# Designing a minibinder against the Fic protein

The surface this binder covers on the bacterial cell filamentation protein Fic spans several strands and neighbouring helices, with nonpolar side chains bordered by polar and acidic ones. The 86-residue binder lays its helices 2 and 5 across it. Structures and binding effects here are all computed, and none of these binders has been made or tested.

Target: MLPEKSNSEILLYQTEDGQLKIQVRLENETVWLTQAHMVELFQTTKQNISLHIKNIFEEGELDEKSVVKEYLTTATDGKNYKVNYYNLDVIISM

Starting binder: SEEREIIRVFALAARHPRIRILFPIFIRMFISRGDYDMAQFLQLVLDGVSPNSPELRRILRRILRRERRLIRRIKRAFRRLIKRFQ

In silico complex, binder last:
Amino acid sequence: MLPEKSNSEILLYQTEDGQLKIQVRLENETVWLTQAHMVELFQTTKQNISLHIKNIFEEGELDEKSVVKEYLTTATDGKNYKVNYYNLDVIISM
Amino acid sequence: SEEREIIRVFALAARHPRIRILFPIFIRMFISRGDYDMAQFLQLVLDGVSPNSPELRRILRRILRRERRLIRRIKRAFRRLIKRFQ
């Protein structure tokens, strides 16, 4: 990965058996996981993550824009894809 | 006690082959925040330091004074994950 601005970094983590491999974005002093990695880490579904975020928002604890971000990622085919990232507050609320 | 419960839950998470991946992730994040007490607490637990270690207990007491809500939320998350992967 190229050197980045002081407020963003991509880190790779894996379990010792290699069965779980996740990319983590470190940005704005918190961690962000992709939706796919949230699904894998918590062994849940995209729908359950969405429901959980909706519940956090309805409880008034956090602003939805502060816990979910969308990034454009260029795939190997040269196309940009929108990828949702979920921050620490979603991670520890699961 | 709350201290004992936190140490027990964090130790169980640190031993779990899947859940323990969160430790280096959180340690890196807390270092970036300048939250060295949380980073050190997580590192000591990950390293398997005794629950009775005076250093571990002193650090945890500082965390409970300054960041009680955050460490309680992390404890709850670890407890849910441990239960989920039983």

Edited residues always belong to the binder. Each design is built on and compared with the baseline, the best design so far.

## Helix 2 and the amino terminus

Is the R33->W design a stronger binder? No, it is predicted to be far weaker. R33, on helix 2, lies against target E29 and hydrogen-bonds to its backbone. With tryptophan, the binder cannot be placed reliably, suggesting that this polar edge suits a flexible donor better than a bulky ring.

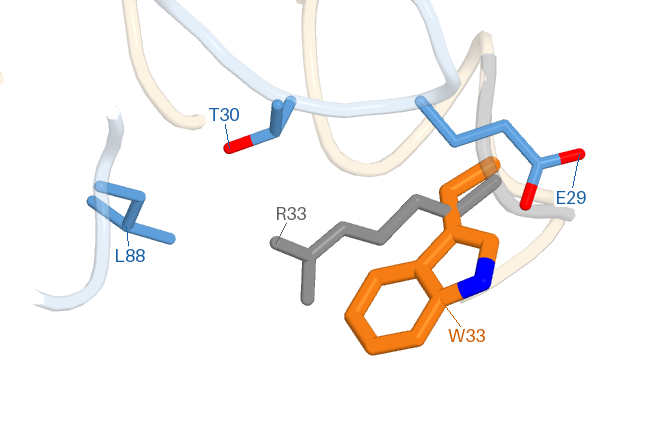
R33->W near target E29, T30 and L88, with the old side chain gray, the new one orange and target residues blue. The close-ups each come from a single predicted structure, whose polar contacts are dashed; only those that persist from model to model count as bonds in the text.

Is binding gained or reduced with H16->F, R28->Q and S32->R? Neither; the prediction is about unchanged. Loop position 16 makes no lasting contact either way. Q28 keeps target L26 but loses L11 and the salt bridge to E9. R32 leaves L26 and takes over that bridge, which may compensate.

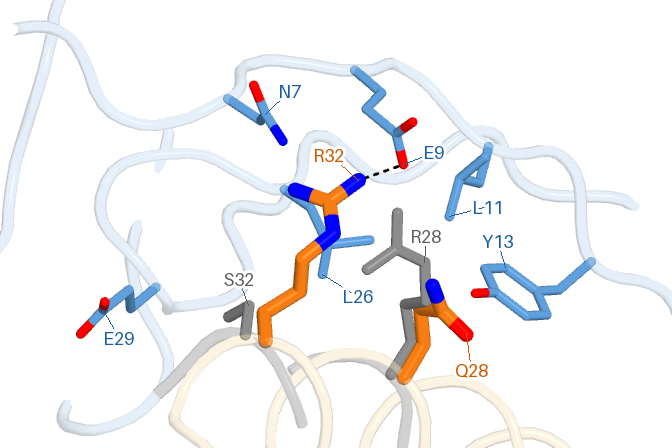
R28->Q and S32->R near target E9, L11 and L26.

What does R33->Y do to binding? It sharply reduces predicted binding. The model finds no dependable arrangement of the complex. Tyrosine's hydroxyl apparently cannot stand in for arginine's bond to the target E29 backbone.

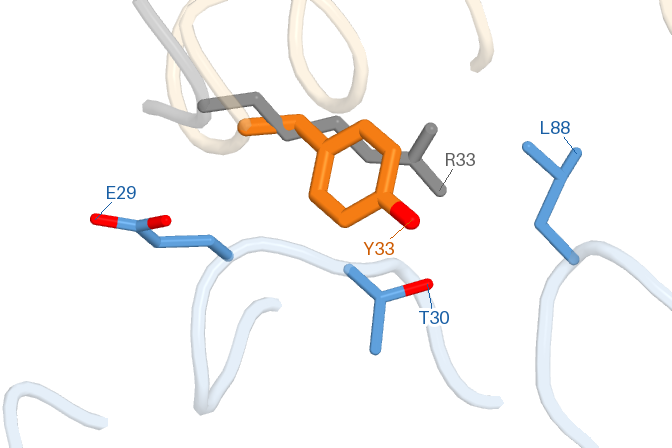
R33->Y beside target E29, T30 and L88.

Does S1->Q make a stronger binder? No, it is expected to bind about as well. Neither residue engages the target from the chain's tip, and binder I25 slips off target I22 without evident cost.

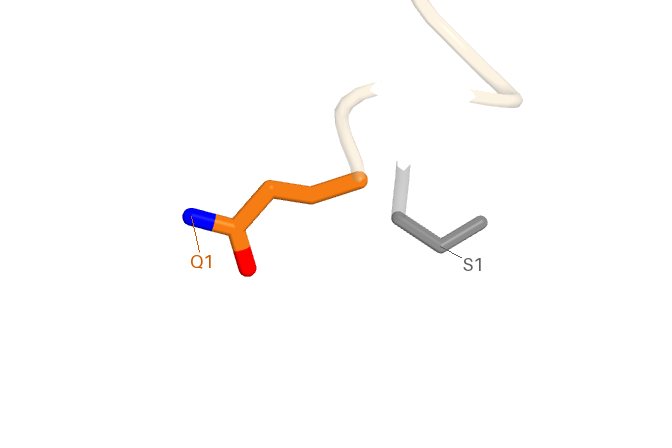
S1->Q, with no target residue close enough to draw.

## Across both contact helices

Is binding gained or reduced with R18->K, I25->V and R84->V? Reduced, and greatly, in the prediction. In the baseline, R18 bonds to the target's E40 backbone, I25 nestles among its Y13, I22, V24 and V31, and R84, on helix 5, bonds to its F42 and Q43 backbone. The edited complex is too uncertain to read, and no single edit can be blamed.

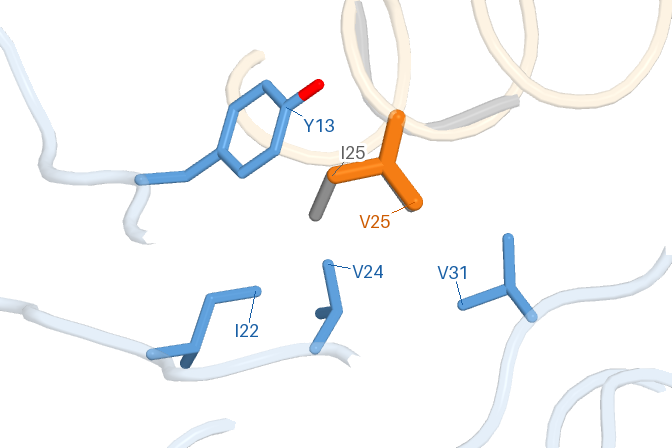
I25->V among target Y13, I22, V24 and V31.

What follows from R18->I, R28->A and F85->V? Predicted binding is reduced. I18 trades target L20 and E40 for Q43, A28 loses the bridge to target E9, and V85 no longer reaches target F42. Binder R84 also loses its backbone bonds. The smaller side chains may cover too little surface, though their effects cannot be separated.

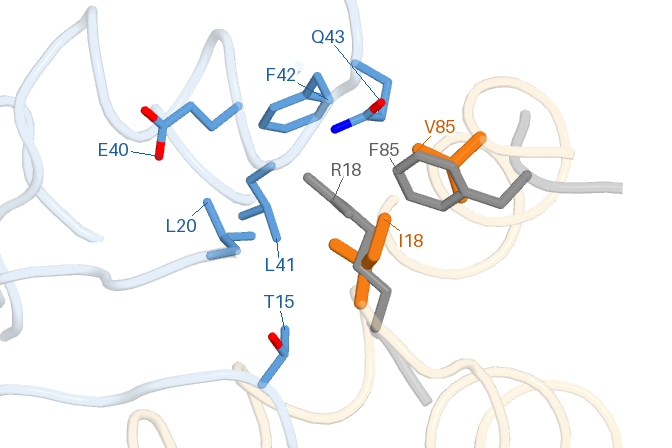
R18->I and F85->V near target L20, E40, F42 and Q43.

Is the M29->Y design a stronger binder? No, it is modelled as weaker. M29 fits against target T30, V31 and L88. Tyrosine gives up T30, reaches I92 and bonds to D89, but binder I25 loses target V31 and binder R33 loses target E29. The rigid ring seems to unsettle its neighbours, outweighing the new contacts.

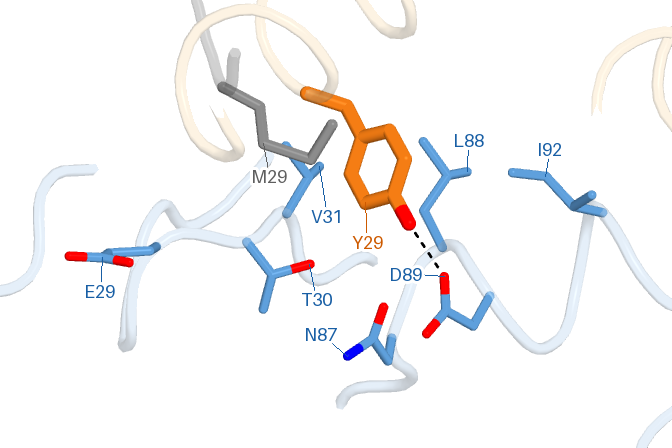
M29->Y near target V31, L88, D89 and I92.

Is binding gained or reduced with I21->V? It is predicted to fall steeply. I21, on helix 2, touches target Y13, Q14, T15, L20 and I22, while valine retains only Y13 and T15. Binder R18, I25 and R80 lose contacts too. Removing just one carbon probably leaves this niche underfilled.

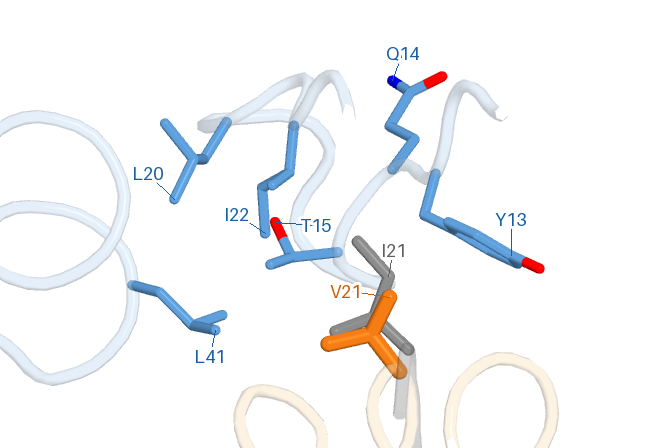
I21->V beside target Y13, Q14, T15, L20 and I22.

What is the consequence of A77->F? Predicted binding is enhanced. Alanine, on helix 5, reaches only target I92, whereas phenylalanine also meets F42 and I91, plausibly filling spare hydrophobic space. Binder R84 gains a bond to target T44, while a few contacts elsewhere lapse. This design becomes the baseline.

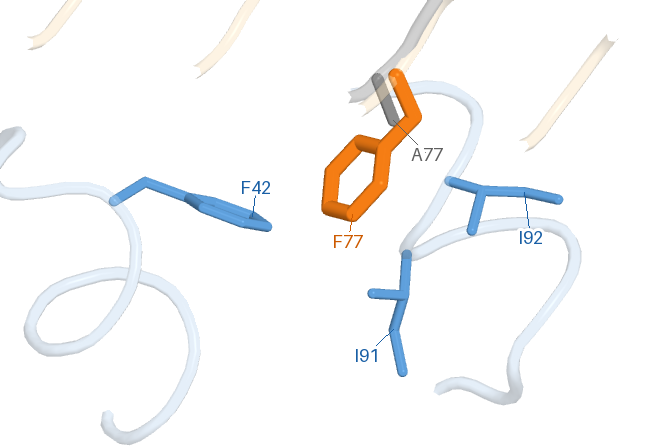
A77->F against target F42, I91 and I92.

## The margins of the interface

Does S32->Q give a stronger binder? No, it is predicted to bind about as well. Serine touches target L26; glutamine instead rests on E29 and bonds to its backbone. The exchange appears even, and the edit is not kept.

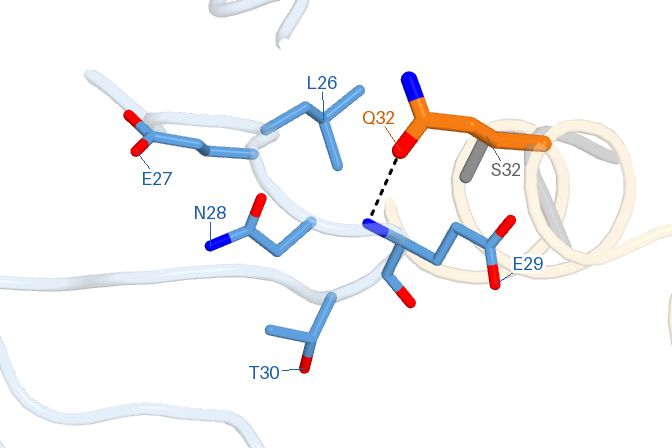
S32->Q near target L26 and E29.

Is binding gained or reduced with R80->Y? Reduced, by the model's estimate. R80 donates a hydrogen bond to the target's I92 backbone, where a helix ends. Tyrosine merely leans on target M94, and binder R84 loses target T44. Arginine's charge and reach likely suit the exposed carbonyls there.

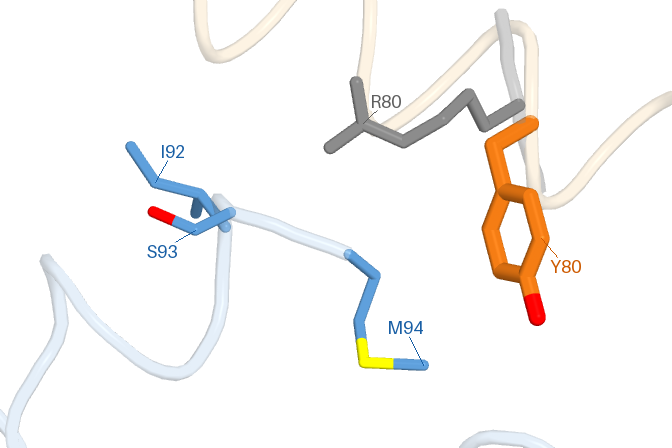
R80->Y beside target I92, S93 and M94.

How do R28->D, S32->Q and R79->Q affect binding? They enhance it in the prediction. D28 exchanges the salt bridge to target E9 for a hydrogen bond to target Y13. Q32 again bonds to the target E29 backbone, and position 79 stays out of contact. S32->Q alone changed little, so the gain may involve D28 or the combination. All three edits enter the baseline.

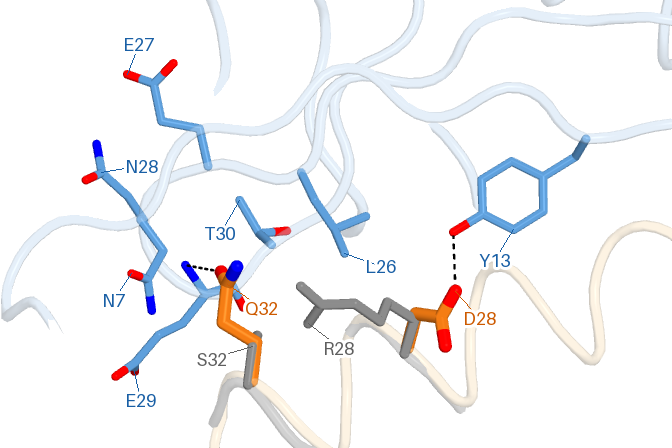
R28->D and S32->Q near target Y13, L26 and E29.

Is the I31->V design a stronger binder? No, its computed binding is about the same. Although on helix 2, neither side chain holds any contact with the target, which may be why this trimming is tolerated.

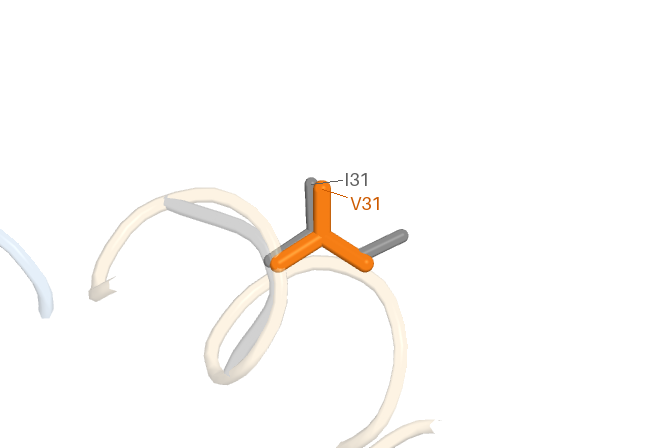
I31->V, with no target residue near enough to show.

## The front of helix 2 and the target's strands

Is binding gained or reduced with R18->P? Neither; it is predicted to hold steady. R18 touches target L20 and Q43 and bonds to the E40 backbone. Proline only grazes L41 and Q43, while binder I74 regains target I92. Arginine's contacts seem dispensable, and proline is often tolerated near a helix's start.

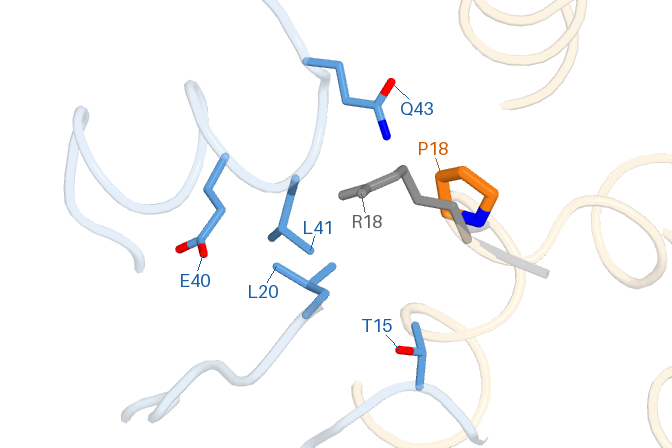
R18->P near target E40, L41 and Q43.

What does R18->K mean for binding? Predicted binding is essentially unaltered. Lysine hydrogen-bonds to target Q43 in place of E40, and binder R20 pairs with target E16. This hints that the earlier steep loss involving R18->K owed more to I25->V or R84->V, although the baseline has since changed.

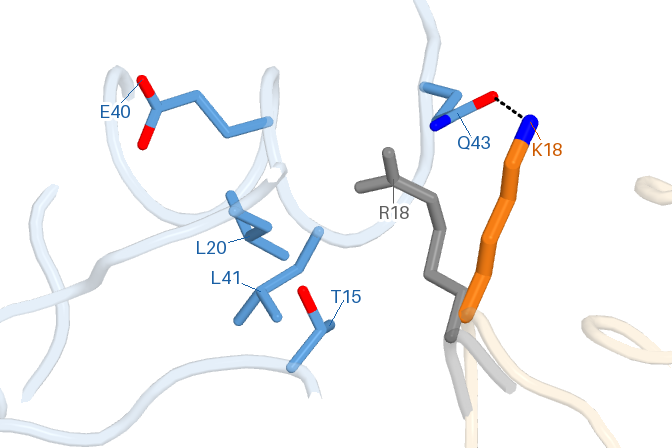
R18->K near target L20, E40 and Q43.

Does P24->K make a stronger binder? Yes, it is predicted to be stronger. Lysine preserves proline's contact with target Y13 and adds a salt bridge to target E16, which binder R20 also engages. Binder I21 shifts from target Y13 to L41. Matching the acidic loop probably helps, as may removing a proline from within the helix. This is the new baseline.

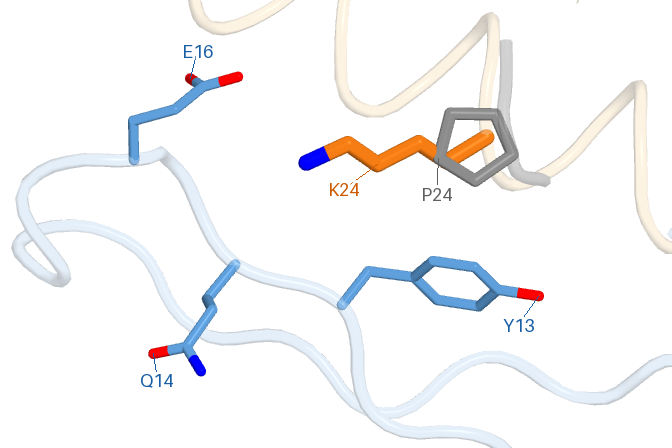
P24->K beside target Y13, Q14 and E16.

Is binding gained or reduced with R20->E, I21->R and F26->M? Heavily reduced, as modelled. No trustworthy binding arrangement emerges. The edits reverse a charge facing target E16, put a charge in the niche by target L20 and L41, and remove a ring from target L88 and I92. Any of these could contribute.

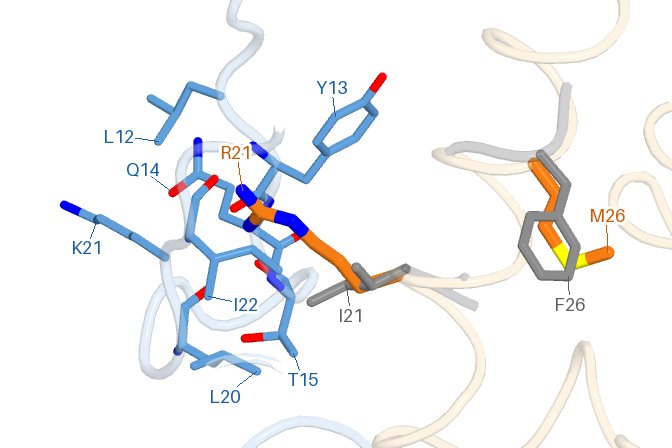
I21->R and F26->M laid onto the earlier design's pose, with target Y13, T15, L20 and I22.

How does R18->Y affect binding? It leaves the prediction about level. Tyrosine spreads over target T15, L20, E40, L41 and Q43 but forfeits arginine's hydrogen bond and salt bridge to E40. Broader contact may offset the lost polar pairing.

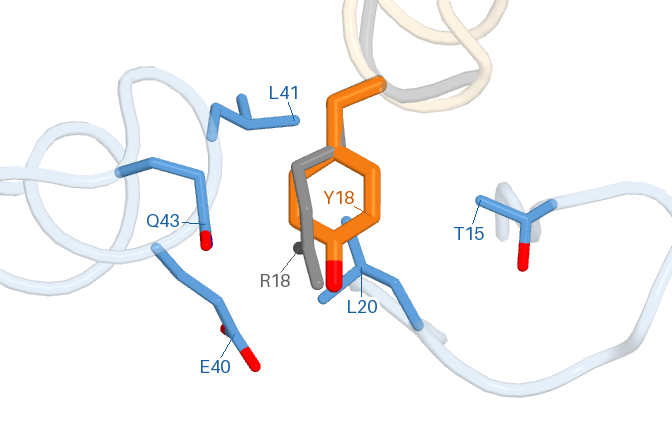
R18->Y among target T15, L20, E40, L41 and Q43.

Is the design with K24->N, Q32->R and R57->H a stronger binder? No, it is expected to bind about as well. N24 keeps target Y13 but loses E16, while R32 leaves target E29 for L26 and a salt bridge to E9. Position 57, on helix 4, stays off the target. One bridge may replace the other, or the earlier gain at position 24 may owe much to removing proline.

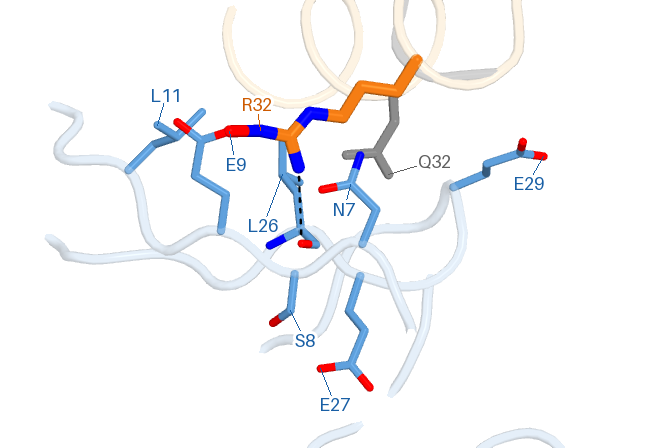
Q32->R near target E9, L26 and E29.

## What the target wants

The best design carries P24->K, R28->D, S32->Q, A77->F and R79->Q. It is predicted to bind far better than the start, and its interface is modelled with confidence.

Final binder: SEEREIIRVFALAARHPRIRILFKIFIDMFIQRGDYDMAQFLQLVLDGVSPNSPELRRILRRILRRERRLIRRIKRFFQRLIKRFQ

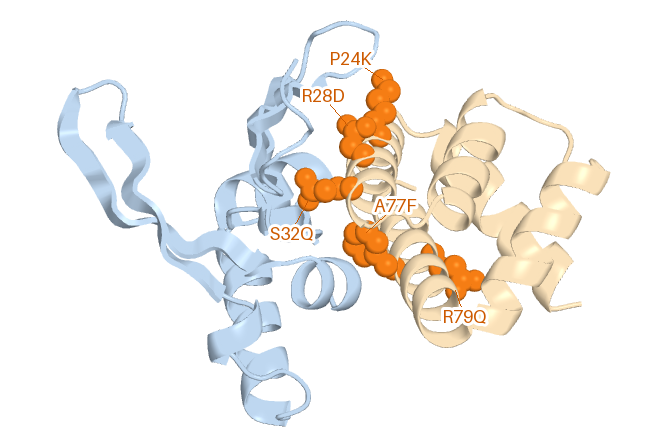
The whole final complex, with the target pale blue, the binder pale orange and side chains that differ from the start as orange spheres.

The predictions favor a well-filled hydrophobic centre: isoleucine at binder position 21 by target L20, flexible methionine at 29 by target V31 and L88, and phenylalanine at 77 against target F42, I91 and I92. Binder I25, F26, R84 and F85 also contact the target, but were edited only in groups, so their individual worth is unsettled.

Around that centre, they favor arginines at 33 and 80 that bond to the target's backbone, lysine over proline at 24 near target E16, and, as part of a combination, aspartate at 28 by target Y13. Binder positions 18 and 32 accept varied side chains. The changes to avoid are shortening I21, putting tyrosine at 29 or 80, and replacing R33 with a large aromatic ring.